Binder design against a snow crab zinc-binding domain protein

This site posed a problem of mixed chemistry: a binder had to cover exposed aromatic and proline rings while accommodating the lysines and arginines around them. The target was the reverse transcriptase zinc-binding domain-containing protein of Chionoecetes opilio. All structures and effects on binding described here were computed, and none was measured.

Target sequence: MQPPTREKERLTPLSTLHLDEYDMTRHHWWTHSPSRALDTAVTRLRIGHTRLNSHLHKLGMTDDPHCPWCPTYLDTPEHLLLQCPRHHSHRTALLQSLYPLLLRRPTLADLLGGSPDPGLAFKILKHTRTFLQKSGQLHRI

Starting binder, a 69-residue miniprotein: QPLSRAERRRIMLRRLARLFDPGEVADFGRLFYADDDEENEPDPNNPDDFDEFVAMFRIFRALRRRAAA

This is the structural model for those sequences.
């Protein structure tokens, strides 16, 4: 009996019912949010498919492409990650975390995992996600 | 009784190893937990945290595969 399942997440965790059923096959509708493994904020940033106003404006979903706090600047990943003063304290923490890894200021490409060294790229992406989480901006990506 | 940090990490990595190759999971865990920042560590009692943990692991694998290509 192997309903190849692991879609039921577990347990004491989720419900005591089925730790062994956290499995991607599902017959059940807690049910996969498609946002699970493929819908991380990091992935959306890398492909440019975000909920930032510049992208929403391009899609016709808002009349205003600007940052909510910097009304003369477009609401882009570069502005959010590197420029917007609203997030200064979290950006300072990000830059402090990255300095030992890069020994220079990060570029947007760095923050999106452009390093050819996969370990370095992963560490930087993790810090980029931490910035988004701490700044409360994950929901806009 | 609250779980220790080490136990929370073990639970998350054990769960991941049930779905994916244990050697890759061990390599991932070494990099994922290198910062020793407890505030940013996933909570095994929050299922959204496990989903994000899986997503980060898949990014780790993709980056490794890119470098090997």
């Amino acid at each position: 009996m192997q309903p190849p399942t692991r879609e039921k997440e577990r347990l004491t965790p989720l419900s005591t019912l089925h730790l062994d059923e956290y499995d991607m096959t599902r017959h059940h509708w807690w049910t996969h949010s498609p946002s699970r493994a493929l819908d991380t904020a990091v992935t959306r940033l890398r492909i440019g498919h975000t909920r930032l106003n510049s992208h929403l404006h391009k899609l016709g979903m808002t009349d205003d492409p600007h940052c909510p706090w910097c009304p003369t600047y477009l609401d882009t990943p570069e502005h959010l990650l590197l420029q917007c003063p609203r997030h200064h304290s979290h950006r300072t923490a990000l830059l402090q975390s990255l300095y030992p890894l890069l020994l220079r200021r990060p570029t947007l490409a760095d923050l999106l995992g452009g390093s050819p060294d996969p370990g370095l790229a992963f560490k930087i992406l993790k810090h980029t996600r931490t910035f988004l989480q701490k700044s409360g901006q994950l929901h806009r990506i | 009784q609250p779980l220790s940090r080490a136990e929370r990490r073990r639970i998350m990595l054990r769960r991941l190893a049930r779905l994916f190759d244990p050697g890759e999971v061990a390599d991932f865990g070494r990099l994922f937990y290198a910062d020793d920042d407890e505030e940013n560590e996933p909570d095994p009692n929050n299922p959204d945290d496990f989903d994000e943990f899986v997503a980060m692991f898949r990014i780790f694998r993709a980056l490794r595969r890119r470098a090997a290509a």

In the starting model, F28, L31 and F32 on the binder's second helix and M56, F60 and L63 on its third gathered around target F122. Binder D35, E39 and E52 formed salt bridges with target K126, K134 and R129, respectively. A script chose the swaps, and each step was compared with the working design, the best one up to that point. All swaps were in the binder.

The first step combined L19->E, E39->K and E52->H. There was reason to expect much weaker binding, and the swaps were dropped. No reliable pose emerged. L19, in the first helix, had rested against target Y22, while loop residue E39 and third-helix E52 had paired with target K134 and R129. Removing two acids and placing a lysine near a lysine plausibly spoiled the charge match, though the loss of the leucine could also have mattered.

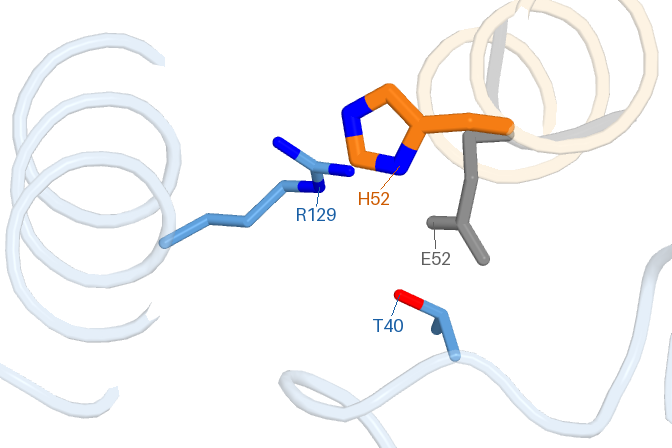
E52->H on the earlier pose near target T40 and R129, with the old side chain gray, the new one orange and target residues blue. Here and below, any dashes link polar atoms that lie close in one sampled model; a bond that most other predictions lack is treated as absent in the text.

Next came L63->Y alone. The bottom line was far poorer predicted binding, so leucine stayed. L63 had fitted against target P118, A121 and F122, whereas the tyrosine variant could not be placed with confidence. A rigid ring with a polar tip was probably too large for that nonpolar space.

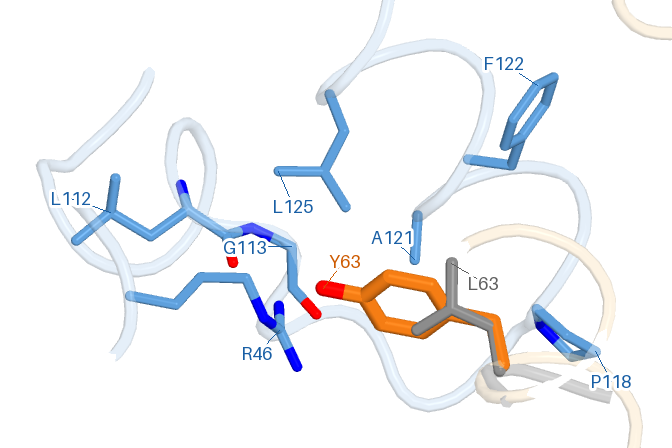
L63->Y on the earlier pose among target P118, A121, F122 and L125.

M56->I and R66->M were then tried in the third helix. Honestly, the mutant looked like a long step backward in the prediction, and it was discarded without a dependable pose. M56 had lain against target F122 and K126, where a branched isoleucine might fit less well. R66 had hydrogen-bonded to the backbone of target G113 and S115, which a methionine side chain cannot do. Relieving the like-charge encounter with target R46 evidently did not compensate.

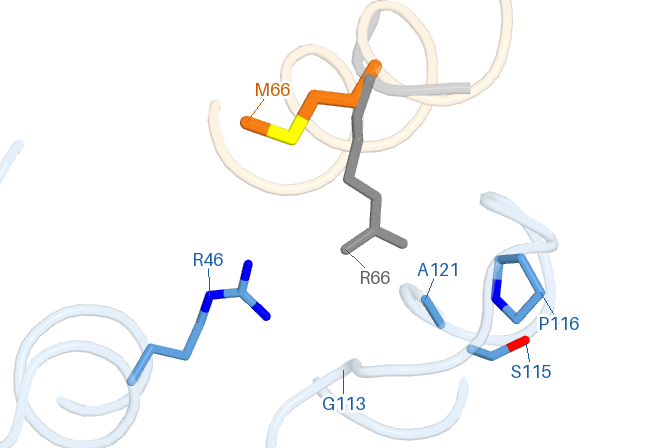
R66->M on the earlier pose near target R46, G113 and S115.

The following step paired G23->D with F60->W. The computed verdict was a probably better binder, which became the working design. Position 23, in the second helix, made no lasting target contact before or after. W60 kept the contact with target F122, and binder F32 gained a backbone hydrogen bond to target K126. The broader indole ring may have covered the patch more fully, but an indirect contribution from D23 could not be excluded.

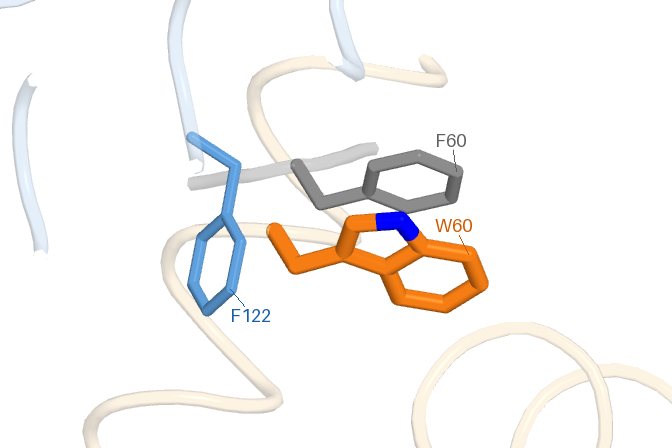
F60->W beside target F122.

I59->P, R61->Q and L63->F followed, all in the third helix. Binding was expected to be much weaker, and none was kept. I59 had only grazed target T40, F122 and L125, and R61 had no consistent partner. The failure to find a credible pose suggested two hazards: proline interrupts a helix's hydrogen bonds, and phenylalanine again put a ring where L63 had met target P118, A121 and F122.

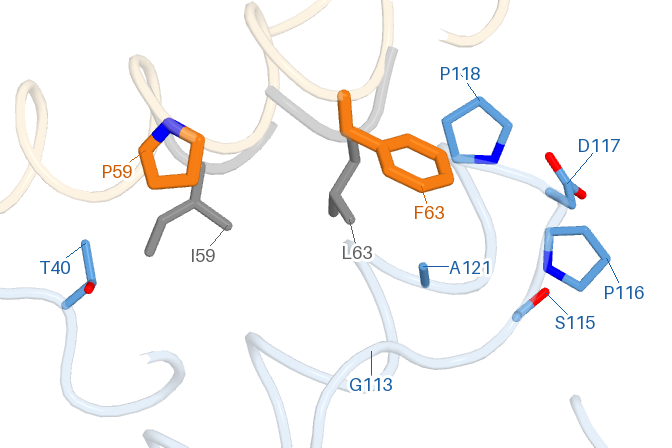
L63->F and I59->P on the earlier pose near target T40, P118 and A121.

Another step joined F20->K to R65->W. It came down to far poorer predicted binding, with no trustworthy pose, and was set aside. Neither F20, in a loop, nor R65, in the third helix, had held a steady contact with the target, so the contacts did not explain the loss.

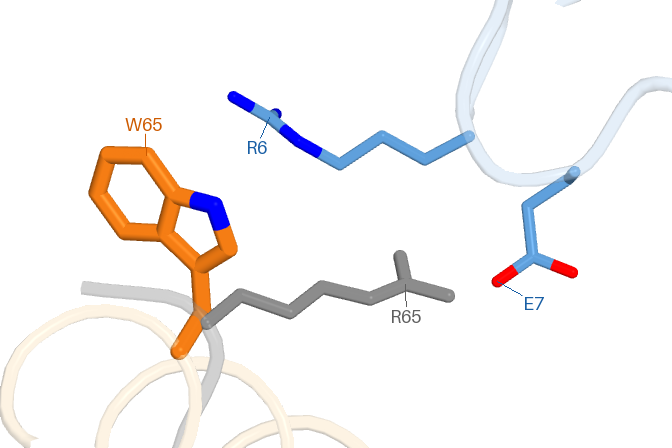
R65->W on the earlier pose, with target R6 and E7.

F32->Q and E52->D came next. Frankly, this mutant looked like a major setback in the model, and the working design stood. F32 had packed against target F122 and K126, and E52 had both touched and paired with target R129. The variant had no convincing pose. Glutamine gave up an aromatic face, while aspartate kept the charge but shortened its reach, and either could have been responsible.

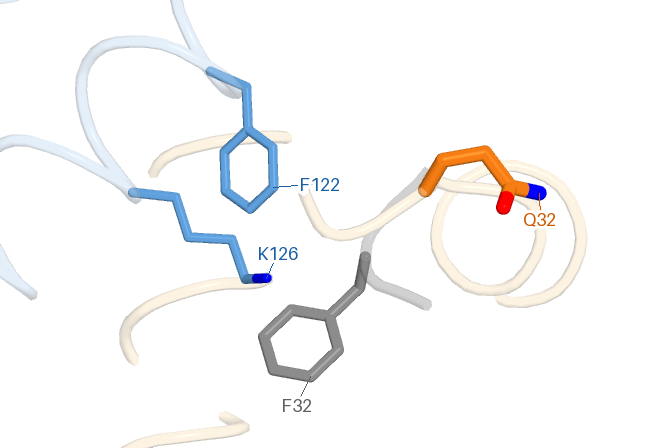
F32->Q on the earlier pose beside target F122 and K126.

M56->L was then combined with W60->F. The result was probably a much worse binder, by computation, and was rejected. Both residues had touched target F122, with M56 also reaching target K126, and no firm pose survived the change. Because the starting design had docked with phenylalanine at 60, suspicion fell on leucine at 56. Both branched replacements for that methionine had now fared badly, although neither was tested alone.

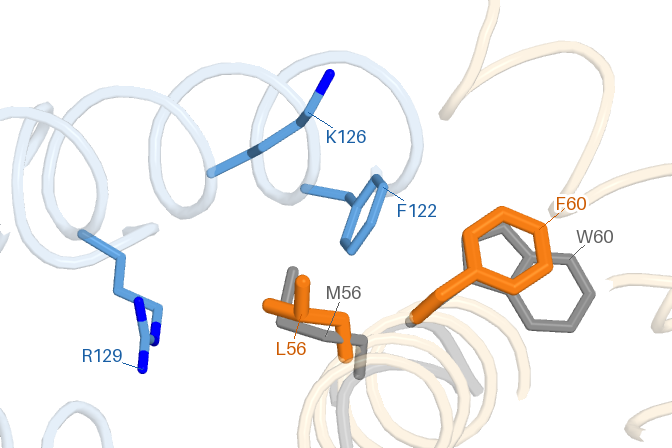
M56->L and W60->F with target F122, K126 and R129.

W60->K was tried by itself. There were grounds to expect a large loss of binding, so tryptophan was retained. The indole had packed against target F122, while the lysine variant found no reliable placement. Lysine offered no ring and brought positive charge to an already basic surface, which likely explained why it failed where two aromatic residues had served.

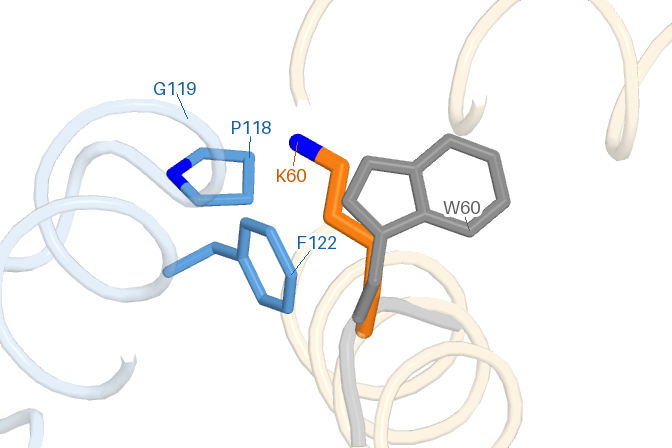
W60->K on the earlier pose near target P118, G119 and F122.

The next step brought together F20->L, R61->M and R64->Q. The upshot was improved predicted binding, and all three entered the working design. Positions 20 and 61 stayed without steady target contacts, and Q64 merely brushed target P118, against which R64 had packed. The pose shifted, letting binder W60 extend onto target P118 and G119, while binder L31 lost target K123. Removing two arginines from the third helix may have eased repulsion or made room for the indole, but no swap was isolated.

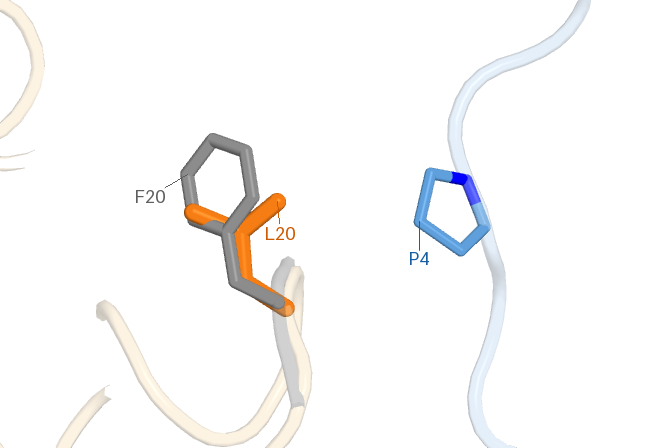
F20->L with target P4, the old binder laid onto the new pose.

L31->I and R58->Y followed. In truth, the prediction looked like a wash, and neither was carried forward. Isoleucine preserved the second helix's contact with target F122. In a shifted pose, Y58 on the third helix reached target A37, where R58 had lacked a stable partner. The added contact brought no apparent net benefit.

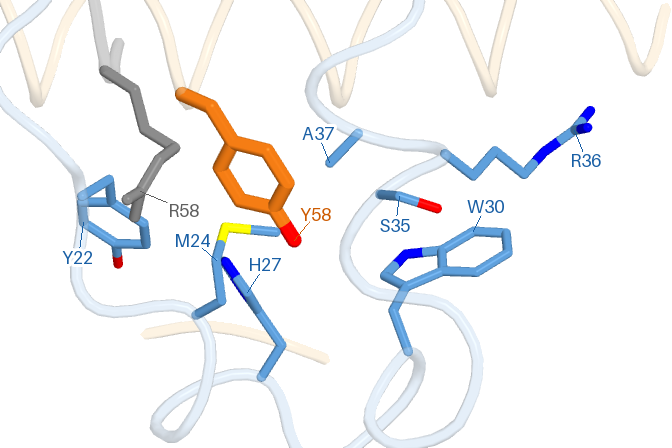
R58->Y near target Y22, S35, R36 and A37.

F32->Y was then made alone. The model marked it as probably a better binder, and it was adopted. Tyrosine kept the packing against target F122 and K126, and as the pose adjusted, binder L31 regained target K123. The hydroxyl showed no hydrogen bond of its own to the target, so the benefit may have come from better seating of the second helix with the aromatic face preserved.

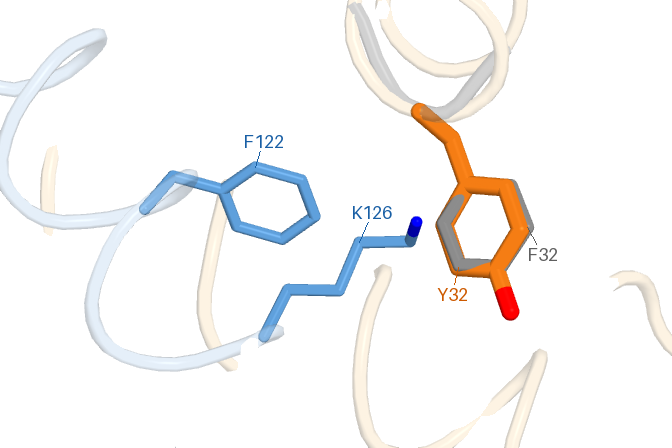
F32->Y beside target F122 and K126, the old binder laid onto the new pose.

The next swap was R65->N. There was cause to expect weaker binding, and arginine remained. By then R65 lightly touched target D20, whereas asparagine had no regular contact. The pose moved, with binder L63 gaining target L125 and binder A55 losing target T40. A weak attraction to the aspartate may have been lost, and asparagine also supports a helix less well than arginine.

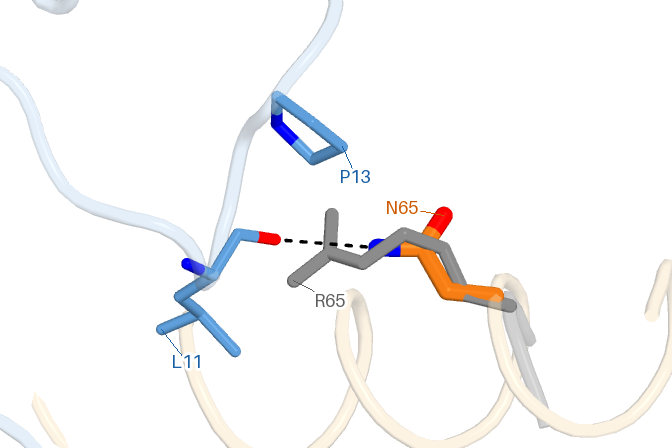
R65->N with target L11 and P13, the old binder laid onto the new pose.

F28->S, Y32->S and R58->Q were applied together. The net result was far poorer predicted binding, with no settled pose, and the set was abandoned. F28 and Y32 had both covered target F122, Y32 had also met target K126, and R58 had come to lie against target Y22 and L38. Replacing two rings with small polar serines probably stripped away central packing, though the glutamine's share was unknown.

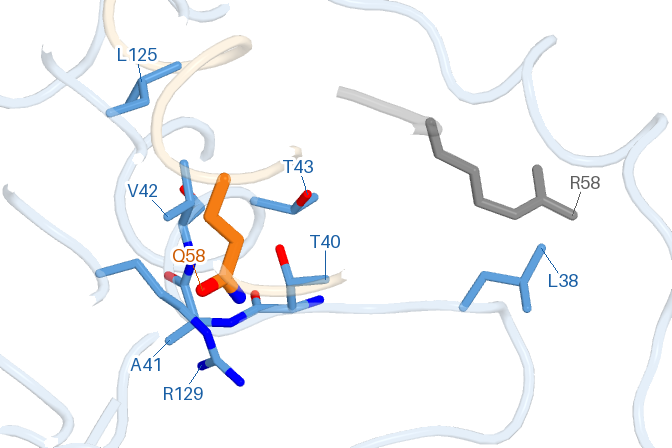
R58->Q on the earlier pose near target L38, T40 and R129.

L63->Y was then repeated on the updated working design. Candidly, it looked like another large step backward in the calculation, and it was dropped. Leucine's packing against target P118, A121 and F122 again gave way to an uncertain pose. The same result in a second background strengthened the inference that this space could not take a ring.

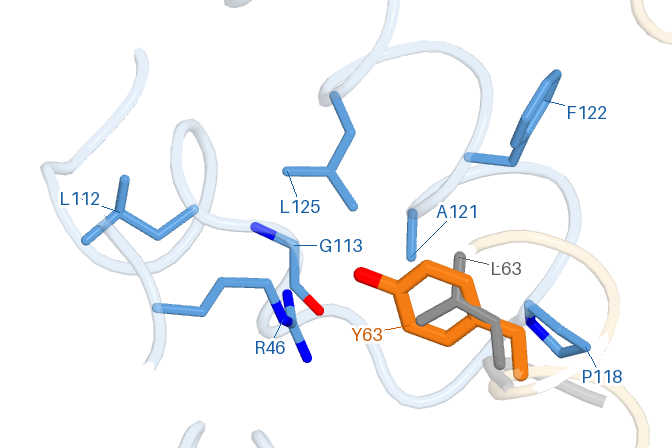
L63->Y on the earlier pose, with target G113, P118, A121 and F122.

L20->F restored the original loop residue. It was predicted to be probably a better binder and was kept. Neither side chain held a steady target contact, so the effect seemed indirect. In the shifted pose, binder D35 and D51 gained hydrogen bonds to target H127 and Y22, and binder D48 met target P34. Binder E52, A55 and R58 lost packing against target R129, T40 and L38, respectively. The result hinted that the earlier triple swap had owed its gain to R61->M, R64->Q or both.

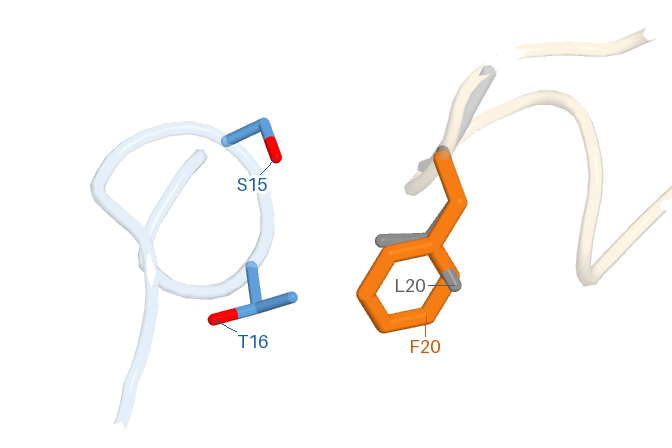
L20->F with target S15 and T16, the old binder laid onto the new pose.

That design was the best overall, with a confidently modelled interface and far better predicted binding than the start. It carried G23->D, F32->Y, F60->W, R61->M and R64->Q.

Final sequence: QPLSRAERRRIMLRRLARLFDPDEVADFGRLYYADDDEENEPDPNNPDDFDEFVAMFRIWMALQRRAAA

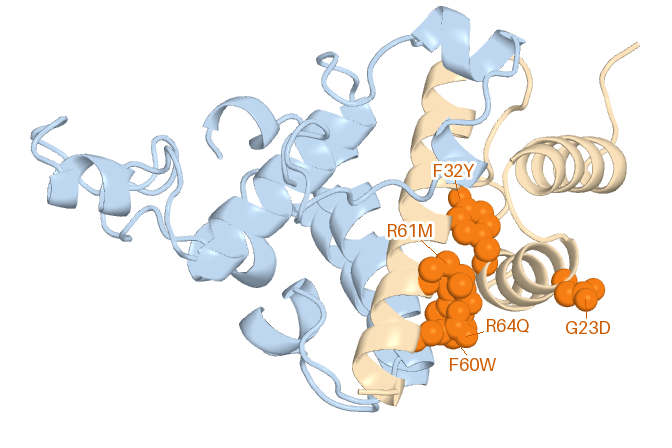
The final complex, with the target pale blue, the binder pale orange and side chains that differ from the start as orange spheres.

The predictions favored a nonpolar cluster around target F122, built from binder F28, L31, Y32, M56, W60 and L63. They preferred tyrosine to phenylalanine at 32, a broad aromatic at 60 that also covered target P118 and G119, and leucine at 63. With less certainty, they favored unbranched methionine at 56 and tolerated isoleucine at 31.

Around that cluster, the favored model matched the target's positive charges with binder acids: D35 with target K126, D48 and D51 with target R26, and E52 with target R129. Binder R66 held the backbone of target G113 and S115. These polar pairings were never tested singly. Away from the main contacts, the predictions favored phenylalanine at 20 and arginine at 65. They argued against tyrosine at 63 and lysine at 60 and, on the evidence of combined swaps only, against phenylalanine at 63, proline within the third helix, polar replacements at 28 and 32, and removing or shortening the acids that faced the target.